Client: The target is a zinc finger DksA/TraR C4-type domain-containing protein from Catellatospora.

Target sequence: MNAEGETMTPETDAVDLTDLGRMLRQRHDDTAEQLRGLREQTGSVLAGESGSGDAADVGTLAVESSEQAALAAALAEQLARLRAAVARLDAGTFGVCERCGKQVPPVRLQVMPWVTHCVPCQSAAEKRR

Starting minibinder: QRRRRLIARARRALRRLKRAPRRRANPRIFNILIKRYEELFEILERSMDEFTEGDFEEFLSILNQ

This is the structural model for those sequences.
Amino acid sequence: MNAEGETMTPETDAVDLTDLGRMLRQRHDDTAEQLRGLREQTGSVLAGESGSGDAADVGTLAVESSEQAALAAALAEQLARLRAAVARLDAGTFGVCERCGKQVPPVRLQVMPWVTHCVPCQSAAEKRR
Amino acid sequence: QRRRRLIARARRALRRLKRAPRRRANPRIFNILIKRYEELFEILERSMDEFTEGDFEEFLSILNQ
Repeated sequence: MNAEGETMTPETDAVDLTDLGRMLRQRHDDTAEQLRGLREQTGSVLAGESGSGDAADVGTLAVESSEQAALAAALAEQLARLRAAVARLDAGTFGVCERCGKQVPPVRLQVMPWVTHCVPCQSAAEKRR
Repeated sequence: QRRRRLIARARRALRRLKRAPRRRANPRIFNILIKRYEELFEILERSMDEFTEGDFEEFLSILNQ
């Protein structure tokens, strides 16, 4: 009897889903940190330049700020998708098809961890017209 | 053959992103994201039977941001 924290190891070949969950959390955390860092950098640049540039400098800063805002928006959108997937992971439903209960293929989750259906169920939903 | 057309569009979108000068305002984060999406695209392309047409459309939507 192993009472001292010899818990099962999650990294066996039979638990590709456990590896995907760990990868998902890492992708979520990395994306959140990238967004946080970008917003801090953008806020610092805008604050530093608000009263000192001429029109050409202001125009250049506006273009650079617009590009950083677009990147921030893309990161935020990705983060929202990753948060939904993490919520499913925390709820114990990550990788389980919401329609049929079968496992979602691991490669599908590797690319798009926020998917909620296996291939047949998703295809059927797309073709019901 | 709709999947192949969507794959070709995603490949073109990735090439466009790699040459987009406006995205270089923060090139470190931008390059990390592009590398990530290139790696994900290789998986999607190699395993396209595990993805639906809607999945390819969503991936393309993400690339177009």

Everything said here about structures and binding comes from computed predictions rather than measurements. What does A25F do in the binder?

Consultant: The predicted effect is neutral. Ala25, in the binder's second helix, rests against the target's Glu67, whereas the larger phenylalanine reaches Val45, Glu64 and Gln68. There seems to be room for a ring but no net benefit, so the starting design stays.

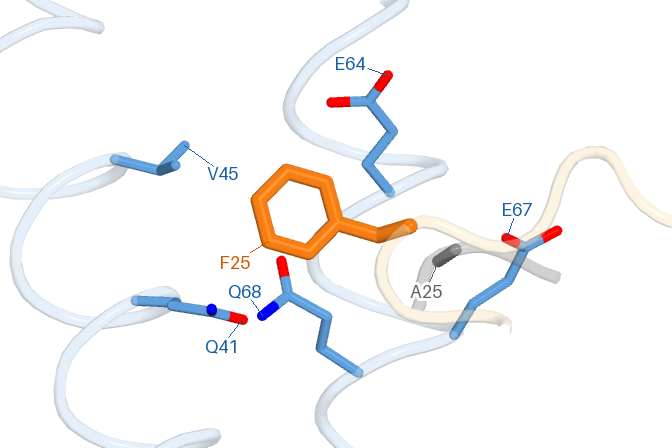
A25F, with the old side chain gray, the new one orange, and target residues including Val45, Glu64, Glu67 and Gln68 blue. Each close-up shows one of several predicted models, with close polar atoms joined by dashes; the text follows the consensus of the predictions, so the two can differ.

Client: What about E58P?

Consultant: Its predicted effect is negative. Glu58, in the binder's fourth helix, forms a salt bridge with the target's Arg81, hydrogen-bonds to Trp114 and touches Met112. Proline keeps none of this, and binder Ile62 also loses Arg81 and Trp114. Proline lacks the backbone NH a helix needs, so distortion may add to the lost contacts.

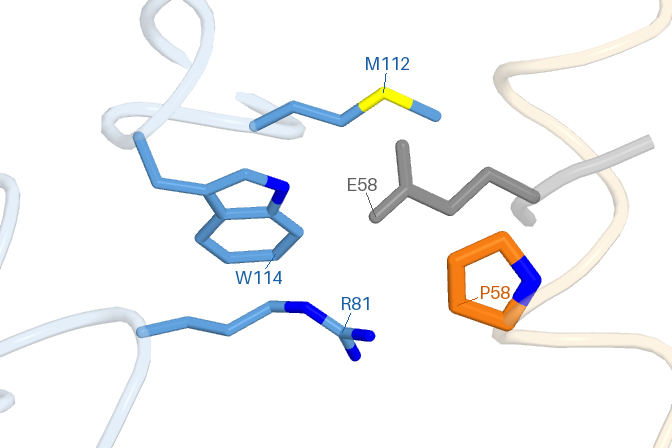
E58P beside target Arg81, Met112 and Trp114.

Client: And E50N?

Consultant: This one is predicted to be neutral. In the loop before the binder's fourth helix, asparagine lies against the target's Pro105 and Val107 just as glutamate does, and adds a backbone hydrogen bond to Arg108. The negative charge appears dispensable, but the change is not kept.

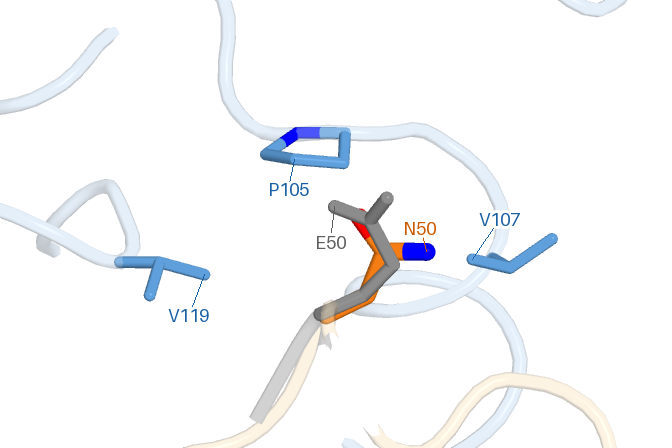
E50N near target Pro105, Val107 and Val119.

Client: How does Q65I fare?

Consultant: The predicted effect is positive, making this the best design so far. Both residues, at the binder's C-terminus, touch the target's Ala74, and a nonpolar isoleucine may suit that methyl group better. Contacts also shift nearby: binder Glu58 lies more closely against Arg81, while Ile62 loses it. The contacts alone do not settle the cause.

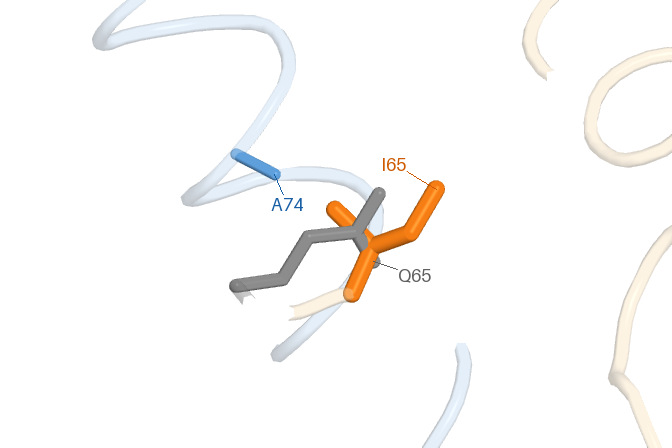
Q65I beside target Ala74, with the old binder superimposed on the new pose.

Client: With Ile65 in place, what does F51Q do?

Consultant: It has a negative predicted effect. The binder's loop residue Phe51 covers the target's Val107, Arg108 and Val111, while glutamine retains only Arg108. A polar amide is probably a poor substitute for an aromatic ring against those valines. Phe51 stays.

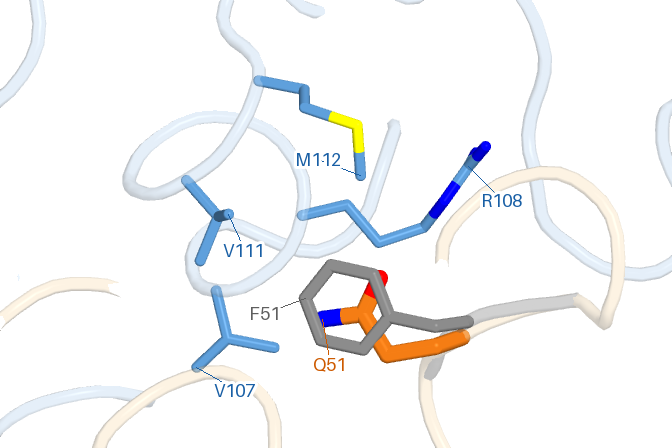
F51Q with target Val107, Arg108, Val111 and Met112.

Client: Suppose L40Q, E58I and F59Y go in together?

Consultant: Their combined predicted effect is neutral, so they are not carried forward. Gln40, in the binder's third helix, keeps leucine's contact with the target's Val111. Ile58 gives up the salt bridge and hydrogen bond, only grazing Arg81 and Trp114, and Tyr59 leaves Val111 to brush Met112. New hydrogen bonds from binder Arg36 and Tyr37 to target Gln78 may compensate. Either way, Glu58 is not indispensable in every setting.

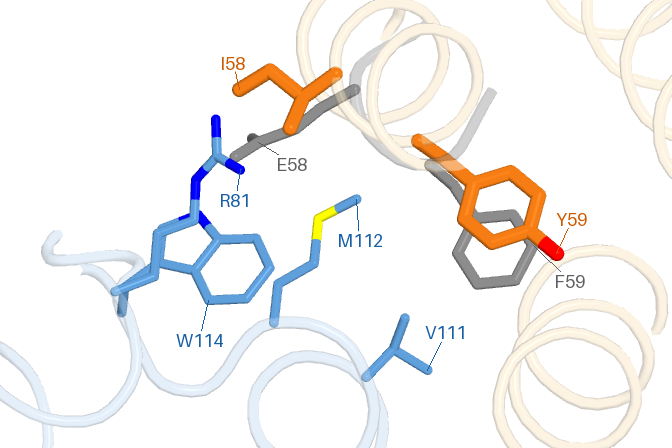
E58I and F59Y near target Arg81, Val111, Met112 and Trp114.

Client: What about N26E, F51W and D55K?

Consultant: The predicted effect is strongly negative. Glu26, in the loop after the binder's second helix, still touches the target's Leu38 but loses asparagine's hydrogen bond to Gln41. Trp51 trades Val107 for Met112. In the fourth helix, Lys55 abandons aspartate's salt bridge with Arg108 and lies against Val115 and Gln122. Reversing a charge beside that arginine is a plausible cause, though no single change can be blamed.

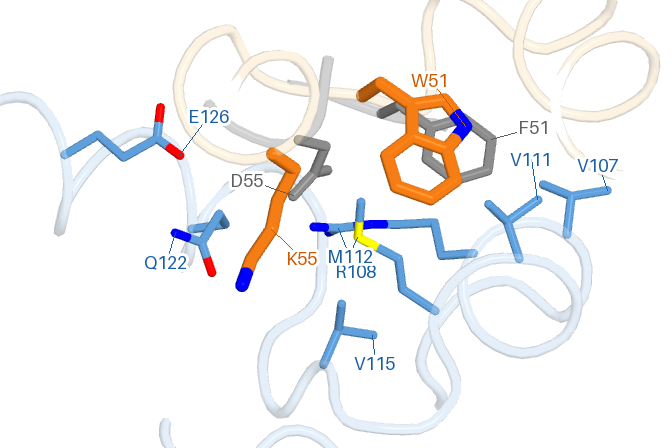
D55K and F51W among target residues including Val107, Arg108, Met112, Val115 and Gln122.

Client: And R22E with L40D and I65Q?

Consultant: Together they have a positive predicted effect, and this becomes the best design so far. Arg22, in the binder's second helix, has no lasting target contact, whereas Glu22 touches Glu67 and Ala70. Its neighbors engage too: Pro21 meets Glu67, Arg24 forms a salt bridge with it, and the Ala25 backbone hydrogen-bonds to Gln41. Asp40 keeps leucine's contact with Val111, and the restored Gln65 touches Glu77 instead of Ala74.

Glutamate beside glutamate is not an obvious match, so the gain may come from how this arginine-rich helix settles as a whole. The credit cannot be divided among the changes.

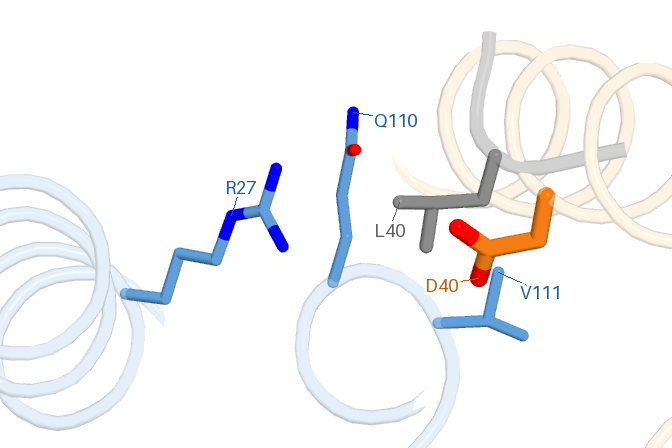
L40D near target Arg27, Gln110 and Val111.

Client: From that design, what does P21R do?

Consultant: Here the predicted effect is negative. Binder Pro21 touches the target's Glu67, but arginine finds no stable partner despite its complementary charge. Binder Glu22 also loses Ala70, and Ala25 loses Gln41 and Glu67. Proline may help position this stretch, and it stays.

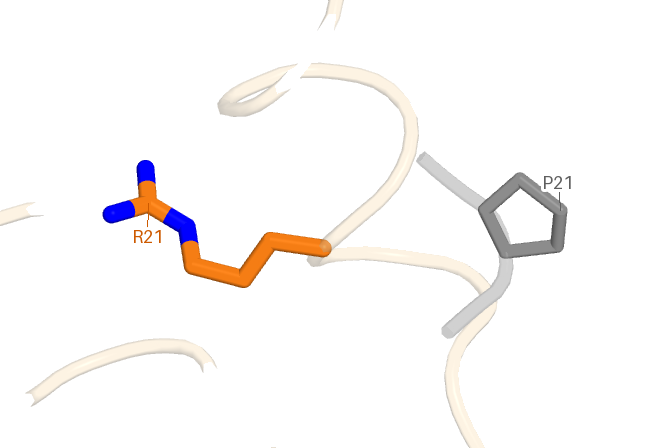
P21R with the old binder superimposed on the new pose and no target residue near enough to draw.

Client: How about E50D?

Consultant: The prediction is neutral, so Glu50 remains. The shorter aspartate keeps the target's Val107 and adds Pro105, but lacks the backbone hydrogen bond to Arg108. Along with the asparagine result, this suggests that the position tolerates similar polar residues.

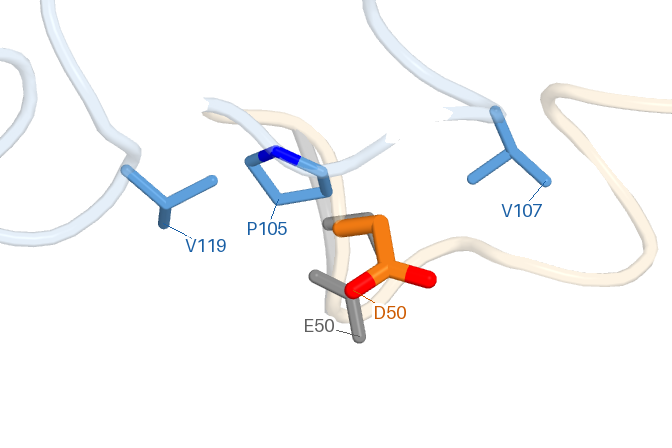
E50D near target Pro105, Val107 and Val119.

Client: What happens with P21A, R36I and Y37L?

Consultant: They have a large negative predicted effect. Ala21 loses proline's contact with the target's Glu67, and binder Glu22 and Ala25 lose the same contacts as with P21R. In the third helix, Arg36 lies against target Arg27 despite their like charges, while isoleucine only skims it. Leu37 loses tyrosine's faint contact with Gln78. Removing the repulsion does not rescue the design, and the lost proline may be only part of the cost.

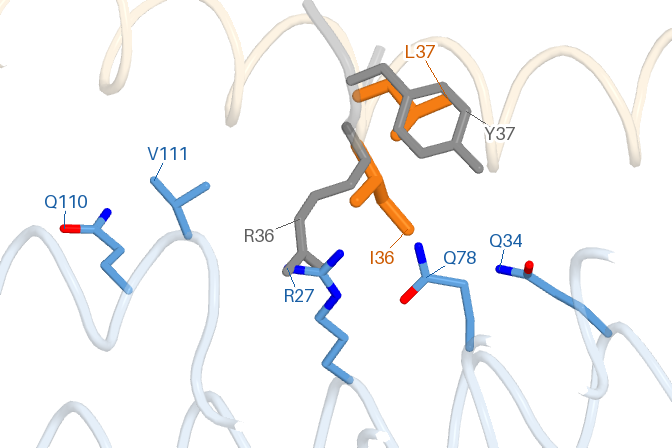
R36I and Y37L with target residues including Arg27, Gln34 and Gln78.

Client: And E22R, F51L and E58R together?

Consultant: For this combination, the predicted effect is strongly negative. Arg22 drops away from the target's Glu67 and Ala70, and binder Pro21, Arg24 and Ala25 all lose Glu67. Leu51 keeps Arg108 but loses Val111. Arg58 exchanges Arg81 and Trp114 for a salt bridge with Glu126, bringing its positive charge near Arg108. Several parts of the interface are disturbed at once, and any could contribute.

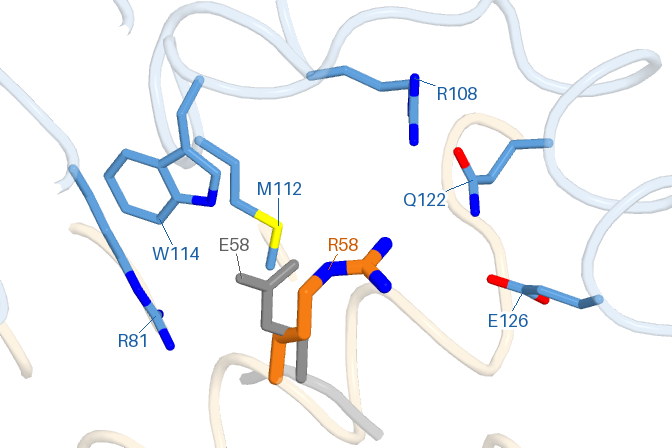
E58R among target residues including Arg81, Arg108, Trp114 and Glu126.

Client: What about E22H, D40L and I43Y?

Consultant: The predicted effect comes out negative. His22 makes no persistent target contact, and binder Pro21 and Arg24 lose Glu67. Leu40 touches the target's Val111 as aspartate does. Tyr43, in the third helix, keeps isoleucine's contacts with Gln110 and Val111, adding Val107 and a hydrogen bond to Gln110. The loosened second helix may outweigh those additions, though the changes are not separated.

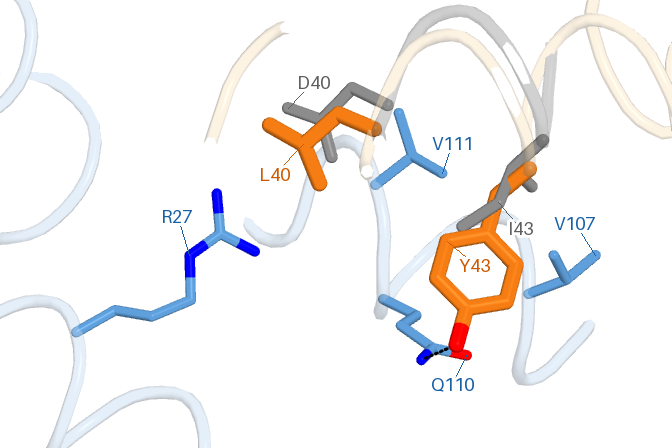
I43Y and D40L near target Arg27, Val107, Gln110 and Val111.

Client: And I43S alone?

Consultant: Its predicted effect is neutral, and Ile43 is retained. Isoleucine sits against the target's Gln110 and Val111, while the small serine only brushes Val107 and Val111. Losing that packing at no clear cost suggests it contributes little.

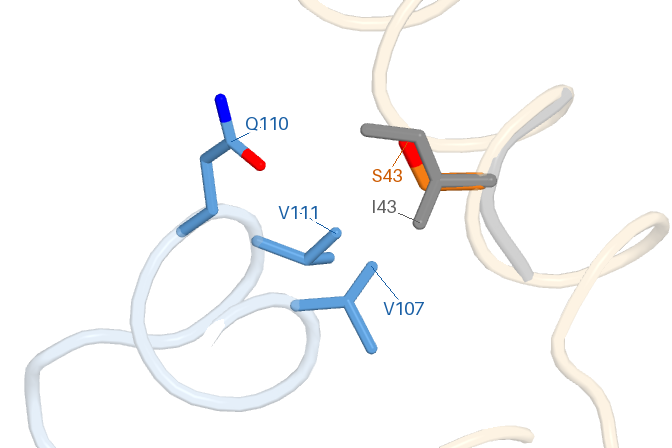
I43S beside target Val107, Gln110 and Val111.

Client: What does I29H do?

Consultant: A negative effect is predicted. Ile29, early in the binder's third helix, touches the target's Gln34 and Leu75. Histidine keeps Gln34, hydrogen-bonds to its backbone and exchanges Leu75 for Leu38. Meanwhile, binder Arg24 and Ala25 lose Glu67. The polar ring may fit this leucine-lined surface less well and displace the neighboring helix.

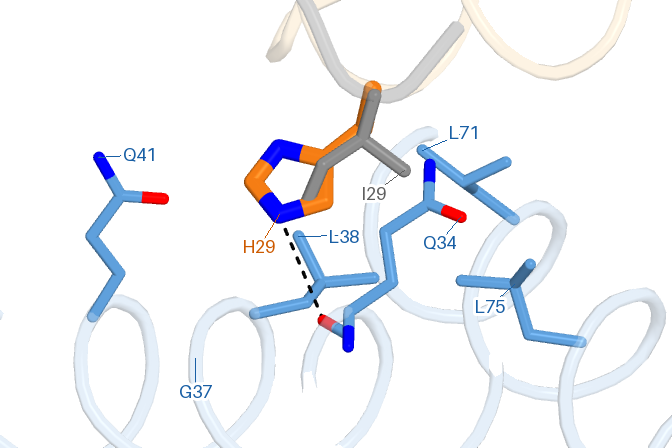
I29H with target residues including Gln34, Leu38, Leu71 and Leu75.

Client: And F51L on its own?

Consultant: The predicted effect is negative. Leucine keeps the target's Arg108 but loses Val111, as glutamine does, and binder Thr52 loses Ser123. Being nonpolar seems insufficient here, so the ring's reach and shape probably matter.

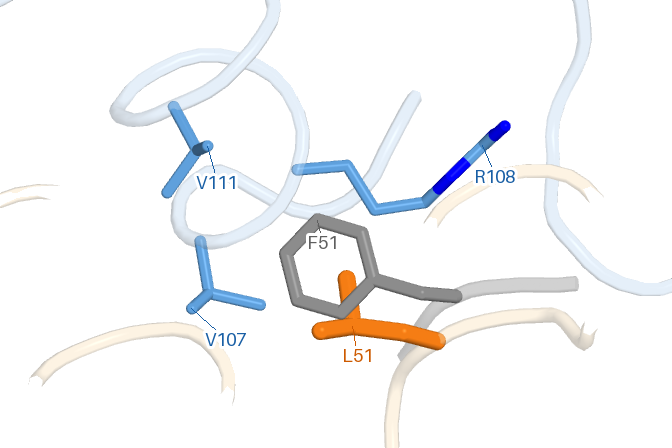
F51L beside target Val107, Arg108 and Val111.

Client: Which design is best overall, and what does this target want?

Consultant: The best carries R22E and L40D, with position 65 back to glutamine. It is predicted to be far better than the start, with a confidently modelled interface.

Final design: QRRRRLIARARRALRRLKRAPERRANPRIFNILIKRYEEDFEILERSMDEFTEGDFEEFLSILNQ

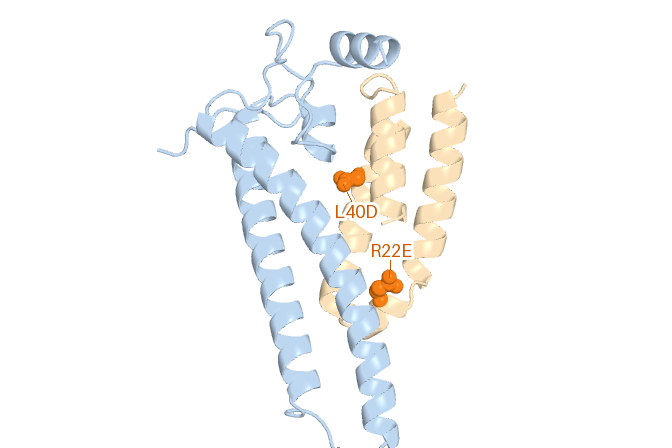
The final complex, with the target pale blue, the binder pale orange and side chains that differ from the start as orange spheres.

Consultant: The predictions favor binder Phe51 across the target's Arg108 and Val111, and a nonpolar Ile29 against Gln34 and Leu75. They favor Pro21 and Glu22 in the second helix, where Arg24 pairs with target Glu67, although Glu22 is never changed alone.

The preferred design also has acidic side chains facing target arginines: Asp55 at Arg108, and Glu58 at Arg81 and Trp114. The evidence for Asp55 comes only from a combined change, and Glu58 can be replaced in at least one combination. Binder positions 25, 43 and 50 tolerate the single substitutions tried, while the best choices at 40 and 65 remain uncertain.

The predictions disfavor glutamine or leucine at 51, histidine at 29, arginine at 21 and proline at 58. Less certainly, they argue against positive charges at 55 and 58. Above all, they favor keeping both the Glu67 region and the Arg108–Val111 patch engaged over adding contacts at one position.